Antibody Fv mutants against an XRE family regulator

The target was an XRE family transcriptional regulator from Bacillota: MITLRIAELLEEKNLTRYWLAQQTGIKYQTIDGYYKNKIVRYDSYILDKICHALHCTPAELFYYDDEES

The starting Fv, numbered sequentially along each chain: VH: QVQLVQSGAEVKKPGSSVKVSCKASGGSFDKYFISWVRQAPGQGLEYLGEVDAGYGETNYNKKFKGRVTITADKSTSTAYMELSSLRSEDTAVYYCARGRPFNDDDDDGFAYWGQGTMVTVSS VL: DVVMTQSPLSLPVTLGQPASISCRSSQSLLNLNGENLLNWFQQRPGQSPRRLIYKVSNRDSGVPDRFSGSGSGTDFTLKISRVEAEDVGVYYCMQNLANIITFGQGTKLEIK

Computed backbone of the complex, before any changes:
């Protein structure tokens, strides 16, 4: 399963979803959807802004669990 | 009408704790952050922290880390700020304010403030 | 922490004359969407703070059009085109870009 590590990265940095929304200018509801891994289609613009705000790469942002592989 | 009503004034001794309440009405409580700001007599405004009223996620000013706890009770539409290990320097009016709503069409963050709660710390 | 520095700290003004308040931040308040997250508040004597302006220049509902805000990055200004008696109070700038929200020291506006 593919997920985003937004919650983990925010916790590591002692930051909130509110901070991320303010920093990126992306709607809080959208940030929350990405944070909770409720997204089925990823917008590259949103991912780019999130990576910039968190000072991370897409590789650091994404997590892949292939337990059934 | 959005309204924030705070608990009454408190007089406390150094080393004790205070818990101030902030009851919200006139809107969906779980769609807003609640922020806490204080003002010492004759001084400016100082942010303490905030709580996500929907999920209870918090953010604290590091100046108060370890002494401040901010919570929300969705069933009563009430946020709480508790400050422990009180010192005379903590004498201030404590305000709650409604932060940015989760709906992204509203730019009303910090547009609604409580009436303030005077906390006096004296021996 | 982002330090917010206001000038002047005391502003005596003659009724009907303009007033101008400066706010400087220790780092840019520009977010990744090109918005400056700088807000202005008024606190009348004995009252809670009231938001006047958000995101530099957007007046809240019920705020008179004699109040205007401008600036970008680290330098911001609140202007009152013609001061009225009801404008007496303390004015604060505030940033909410950084994780910790911070306010300027306040500017006390008085009628001389």
């Amino acid at each position: 399963m593919i997920t985003l590590r937004i919650a983990e990265l925010l916790e590591e940095k002692n930051l909130t979803r509110y901070w991320l929304a303010q920093q990126t200018g992306i709607k809080y509801q959208t940030i929350d959807g990405y944070y909770k891994n409720k997204i089925v289609r990823y917008d590259s613009y949103i991912l780019d802004k999130i990576c910039h705000a968190l000072h991370c790469t897409p590789a650091e942002l994404f997590y892949y669990d292939d337990e059934e592989s | 009408q959005v309204q924030l009503v705070q608990s009454g004034a408190e007089v406390k001794k150094p080393g004790s704790s205070v818990k101030v309440s902030c009851k919200a009405s006139g809107g969906s409580f779980d769609k807003y952050f609640i922020s806490w700001v204080r003002q010492a007599p004759g001084q400016g405004l100082e942010y303490l922290g905030e709580v996500d009223a929907g999920y209870g996620e918090t953010n604290y000013n590091k100046k108060f880390k370890g002494r401040v706890t901010i919570t929300a009770d969705k069933s009563t539409s009430t946020a709480y700020m508790e400050l422990s290990s009180l010192r005379s320097e903590d004498t201030a009016v404590y305000y709650c304010a409604r932060g940015r709503p989760f709906n992204d069409d509203d730019d009303d963050g910090f547009a609604y403030w409580g009436q303030g709660t005077m906390v006096t710390v004296s021996s | 922490d982002v330090v917010m520095t206001q000038s002047p700290l005391s502003l005596p003004v003659t009724l009907g004359q303009p007033a101008s308040i400066s706010c400087r931040s220790s780092q840019s308040l520009l977010n990744l969407n090109g918005e400056n997250l700088l807000n202005w508040f008024q606190q009348r004597p004995g009252q809670s703070p009231r938001r006047l302006i958000y995101k530099v220049s957007n007046r809240d509902s019920g705020v008179p059009d004699r109040f205007s805000g401008s600036g970008s990055g680290t330098d911001f200004t609140l202007k009152i085109s013609r001061v009225e008696a009801e404008d007496v109070g303390v004015y604060y700038c505030m940033q909410n870009l950084a994780n910790i929200i911070t306010f300027g020291q306040g500017t006390k506006l008085e009628i001389k």

Binding was never measured; every structure and outcome described here is a computed prediction.

1. With glutamine in place of light-chain Leu37, predicted binding was weaker than for the starting Fv, which remained the template. Leucine had rested against target Gln22, whereas glutamine hardly reached it. A nonpolar surface probably supported the Gln22 side chain better than a flexible amide did.

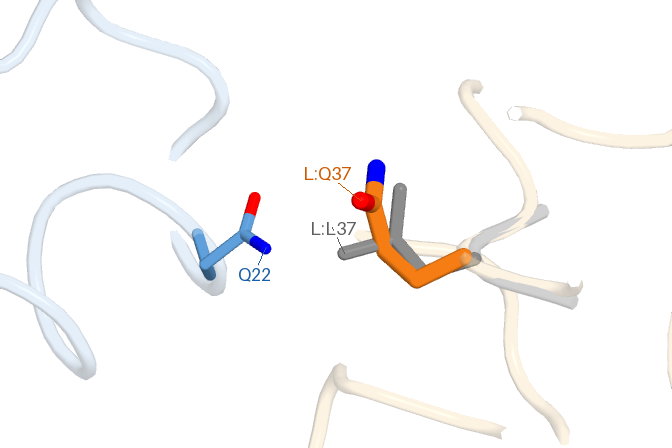
Glutamine (orange) in place of light-chain Leu37 (gray), with target Gln22 (blue). Each close-up shows one of several predicted models, with close polar atoms joined by dashes; the description keeps to bonds found in a majority of the models.

2. Serine in place of heavy-chain Glu57, with glycine in place of heavy-chain Arg100, left predicted binding about the same, and neither was kept. Glu57 gave up its packing on target Thr16 and its salt bridge to Arg17, and Arg100 its hydrogen bond to target Gln22. Meanwhile, heavy-chain Pro101 took over from Phe102 against target Tyr28. The contacts did not explain why these losses cost so little.

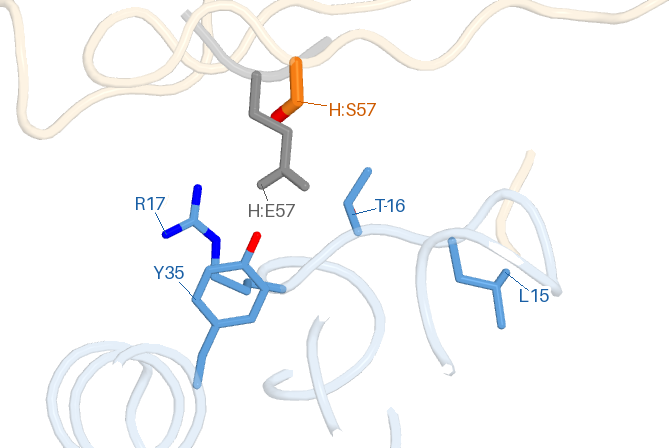
Serine in place of heavy-chain Glu57, with target Leu15, Thr16, Arg17 and Tyr35.

3. Leucine in place of heavy-chain Thr58 made no appreciable difference to the modelled interface, so the template stood. Both side chains only grazed target Thr16, presumably leaving leucine little to bury. Neighbouring heavy-chain Glu57 gained packing against target Arg17, to no evident benefit.

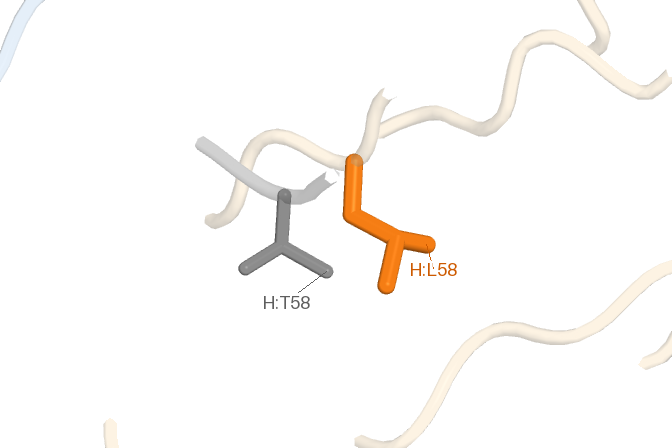
Leucine in place of heavy-chain Thr58, with no target residue near enough to be drawn.

4. With lysine in place of light-chain Leu97 and valine in place of light-chain Ala98, the modelled interface deteriorated sharply, and both were discarded. Leu97 had lain against target Gln23, and Ala98 had brushed target Trp19. The mutant could not be placed reliably on the target. A partly buried charge or crowding by the branched valine could have been responsible.

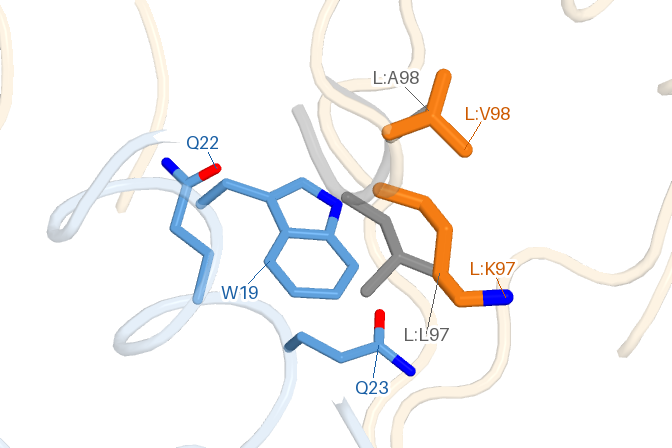
Lysine and valine in place of light-chain Leu97 and Ala98, with target Trp19, Gln22 and Gln23.

5. Serine in place of heavy-chain Asn59, together with threonine in place of light-chain Asn33, was predicted to weaken binding greatly, and the template was retained. The asparagines had met target Thr16 and Gly25, respectively. No dependable complex emerged to show the new contacts. Threonine's branch may have fitted poorly beside the Gly25 loop, but the shortening to serine could equally have mattered.

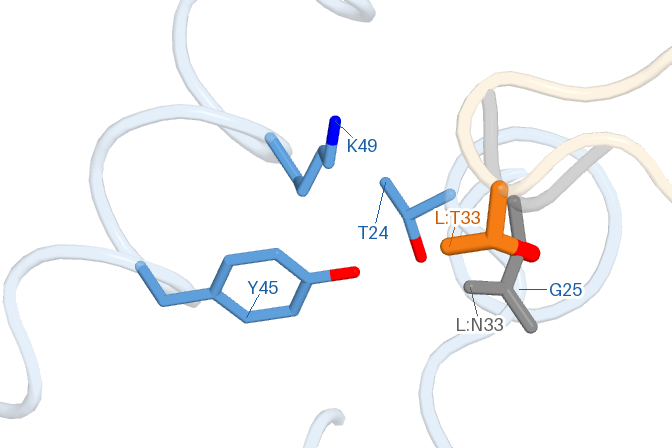
Threonine in place of light-chain Asn33, with target Thr24, Gly25, Tyr45 and Lys49.

6. Arginine in place of heavy-chain Glu57 and glutamine in place of light-chain Glu35 gave far weaker predicted binding and were dropped. Glu57 had paired with target Arg17, while Glu35 only skirted target Gly25. The mutant's position on the target was uncertain. Since serine had been tolerated in mutant 2, repulsion from Arg17 or added bulk seemed likelier than mere loss of the salt bridge, although the light-chain mutation may have contributed.

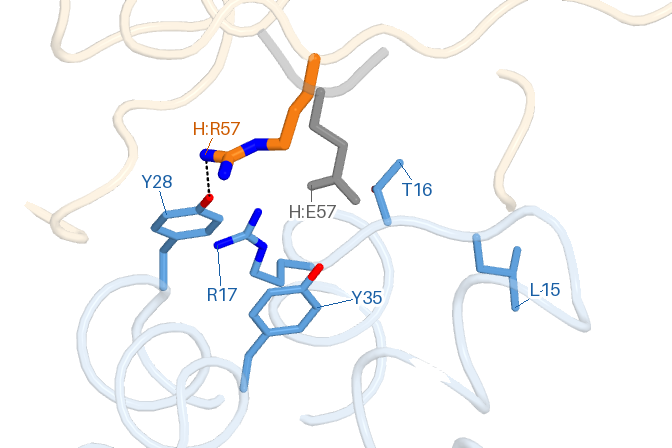
Arginine in place of heavy-chain Glu57, with target Leu15, Thr16, Arg17, Tyr28 and Tyr35.

7. With asparagine in place of heavy-chain Tyr55 and methionine in place of light-chain Leu97, predicted binding held level, and the template stayed. Removing the tyrosine cost packing against target Arg17 and Lys36, and a hydrogen bond to the lysine. Methionine, nonpolar like leucine, preserved the contact with target Gln23 and added a hydrogen bond from its backbone. Either both effects were small or they cancelled.

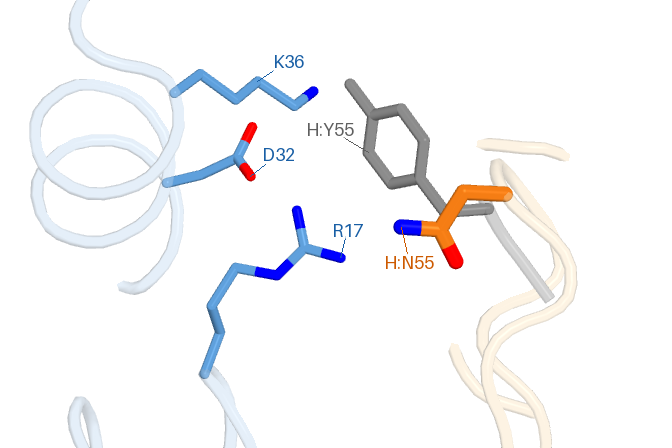
Asparagine in place of heavy-chain Tyr55, with target Arg17, Asp32 and Lys36.

8. Aspartate in place of heavy-chain Gly56, with alanine in place of light-chain Asn33, improved the modelled interface, and this mutant became the template. Like the glycine, Asp56 made no consistent target contact. Asn33 had pressed against target Gly25, whereas alanine just skimmed Thr24, Gly25 and Tyr45. Elsewhere, the backbone of heavy-chain Tyr55 gained a hydrogen bond to target Arg17, and heavy-chain Glu57 and Arg100 settled against target Arg17 and Gln22, respectively. A smaller side chain may have eased the fit, or replacing glycine may have steadied the heavy-chain loop; neither mutation was tested alone.

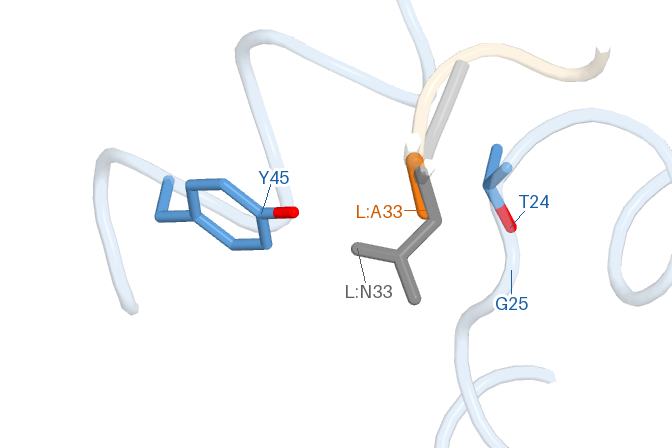
Alanine in place of light-chain Asn33, with target Thr24, Gly25 and Tyr45.

9. Aspartate in place of heavy-chain Asn103 had little effect on predicted binding and was not adopted. Either residue made only glancing contact with target Gln29, so the new charge apparently found no partner. Heavy-chain Glu57 lost its packing against target Arg17, and heavy-chain Arg100 its hold on target Gln22, without a clear penalty.

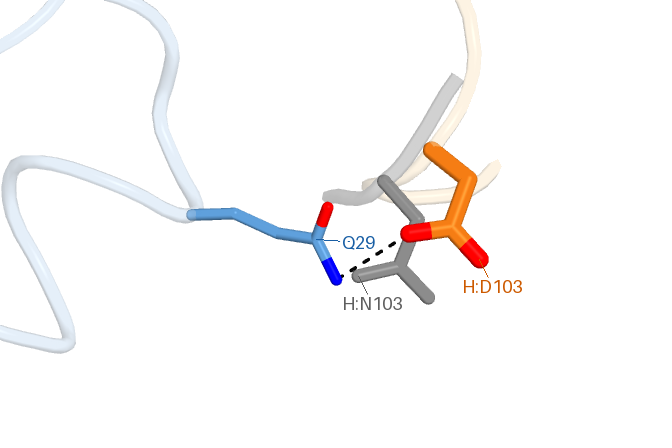
Aspartate in place of heavy-chain Asn103, with target Gln29.

10. Isoleucine in place of heavy-chain Arg100 and leucine in place of light-chain Asn99 were together predicted to strengthen binding, and both entered the template. Arginine had lain against target Tyr18 and Gln22, hydrogen-bonding to the latter; isoleucine found no lasting contact. A backbone hydrogen bond from light-chain Leu32 to target Lys49 also disappeared. Leu99 met target Leu15 and Trp19 just as asparagine had, but plausibly suited those hydrophobic neighbours better. The gain could not be assigned to either mutation alone.

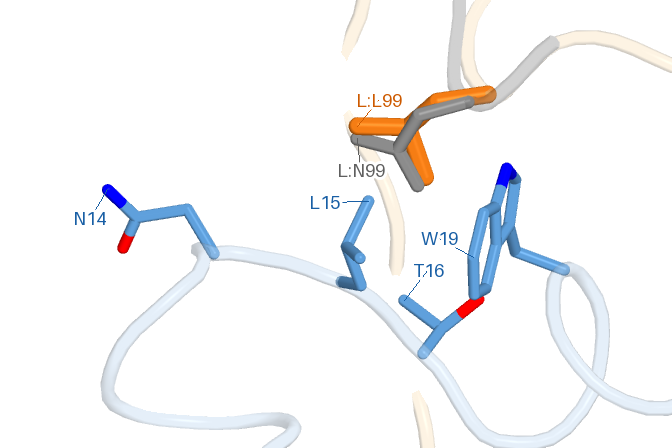
Leucine in place of light-chain Asn99, with target Asn14, Leu15, Thr16 and Trp19.

11. With alanine in place of heavy-chain Asp52, predicted binding was stronger, and the mutation was carried forward. Aspartate had both touched and hydrogen-bonded to target Tyr28; alanine kept only the packing. However, heavy-chain Glu57 now lay against Tyr28, heavy-chain Phe102 formed a main-chain hydrogen bond with its backbone, and heavy-chain Ile100 reached target Gln22. A methyl group was probably cheaper to bury than a carboxylate and let the surrounding loops close in.

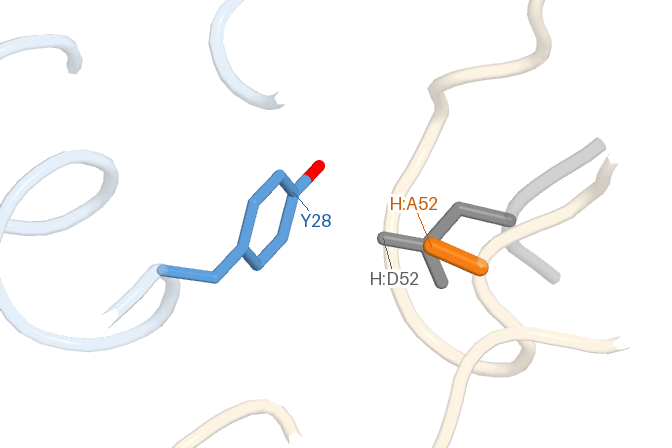
Alanine in place of heavy-chain Asp52, with target Tyr28.

12. Glutamine in place of heavy-chain Asp56, with tryptophan in place of heavy-chain Glu57, made the modelled interface deteriorate severely, and the pair was rejected. In the template, the Asp56 backbone hydrogen-bonded to target Arg17. Glu57 was tucked among target Thr16, Arg17 and Tyr28, forming a salt bridge to Arg17 and hydrogen bonds to Tyr28 and the backbone of Arg17 and Tyr18. The mutant yielded no trustworthy arrangement. A bulky indole probably could neither fit there nor replace the carboxylate's bonds, though the glutamine's share was unknown.

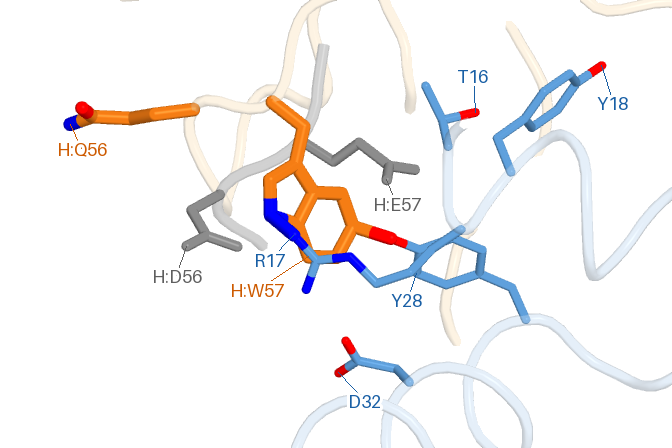
Glutamine and tryptophan in place of heavy-chain Asp56 and Glu57, with target Thr16, Arg17, Tyr18, Tyr28 and Asp32.

13. Asparagine in place of light-chain Ala98 left predicted binding essentially unchanged and was set aside. Like alanine, it stayed at the fringe of target Tyr18, Trp19 and Gln23, where its amide seemed to add nothing. Light-chain Asn31 lost its hydrogen bond to the backbone of target Gln22 at no obvious cost.

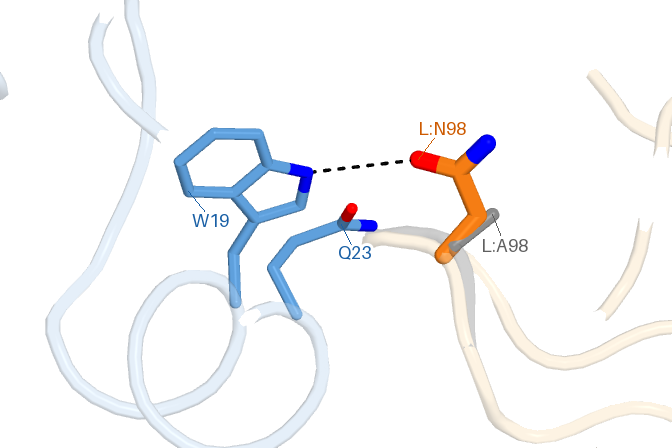
Asparagine in place of light-chain Ala98, with target Trp19 and Gln23.

14. With aspartate in place of heavy-chain Asn103 and alanine in place of light-chain Val56, the modelled interface neither improved nor deteriorated, and the template was kept. Asn103 by now rested on target Gln29, and the similarly shaped aspartate did likewise. Neither valine nor alanine at light-chain position 56 engaged the target consistently.

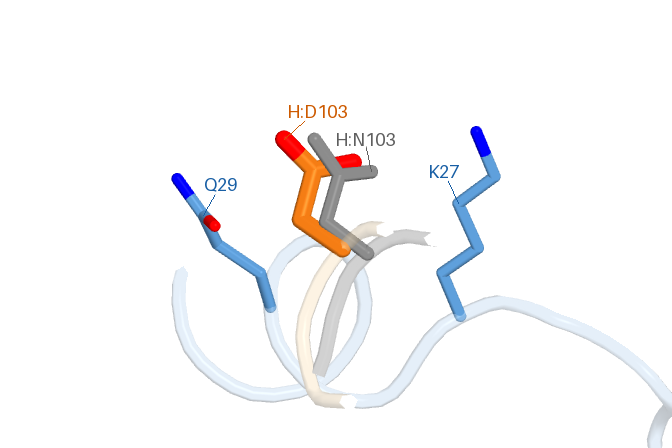
Aspartate in place of heavy-chain Asn103, with target Lys27 and Gln29.

15. Asparagine in place of light-chain Leu32 was predicted to weaken binding and was not retained. Leucine had nestled between two target helices, against Gln23 and Thr24 on one and Lys49, His52 and Ala53 on the other. Asparagine kept the main-chain hydrogen bond with Gln23 and added one from its backbone to Lys49, but packed only against Gln23 and His52. The extra bond apparently could not repay the lost nonpolar contact.

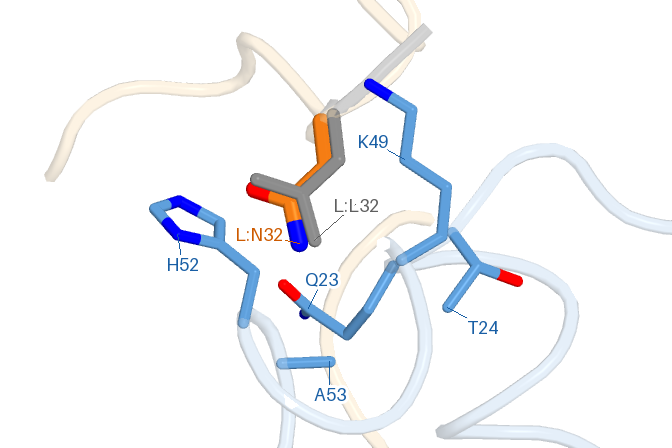
Asparagine in place of light-chain Leu32, with target Gln23, Thr24, Lys49, His52 and Ala53.

Mutant 11 was the best overall, with a confidently modelled interface and far stronger predicted binding than the starting Fv. It carried heavy-chain Ala52, Asp56 and Ile100, and light-chain Ala33 and Leu99: VH: QVQLVQSGAEVKKPGSSVKVSCKASGGSFDKYFISWVRQAPGQGLEYLGEVAAGYDETNYNKKFKGRVTITADKSTSTAYMELSSLRSEDTAVYYCARGIPFNDDDDDGFAYWGQGTMVTVSS VL: DVVMTQSPLSLPVTLGQPASISCRSSQSLLNLAGENLLNWFQQRPGQSPRRLIYKVSNRDSGVPDRFSGSGSGTDFTLKISRVEAEDVGVYYCMQNLALIITFGQGTKLEIK

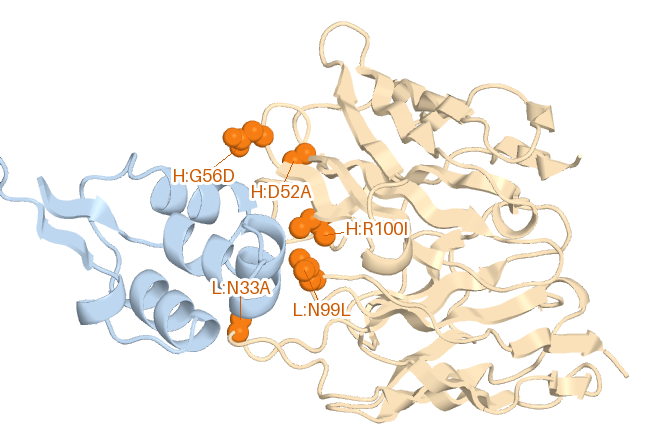
The whole final complex, with the target pale blue, the Fv pale orange and side chains that differ from the start as orange spheres.

On the heavy-chain side, the predictions favored small, nonpolar Ala52 against target Tyr28, flanked by the unmutated heavy-chain rings of Phe33 and Phe102. Glutamate at heavy-chain position 57 complemented target Arg17 and the adjoining backbone, although serine was tolerated in an early pair. On the light-chain side, they favored nonpolar packing: Leu32 between the target helices, Leu37 on target Gln22, and leucine or methionine at 97 on target Gln23. Small light-chain Ala33 beside target Gly25 and hydrophobic light-chain Leu99 on target Trp19 were supported only in combination with heavy-chain Asp56 and Ile100, respectively.

The predictions argued against polar amides at light-chain positions 32 and 37. From paired mutations, and so less certainly, they also disfavored bulky or positive residues at heavy-chain 57, lysine at light-chain 97 with valine at 98, and serine at heavy-chain 59 with threonine at light-chain 33.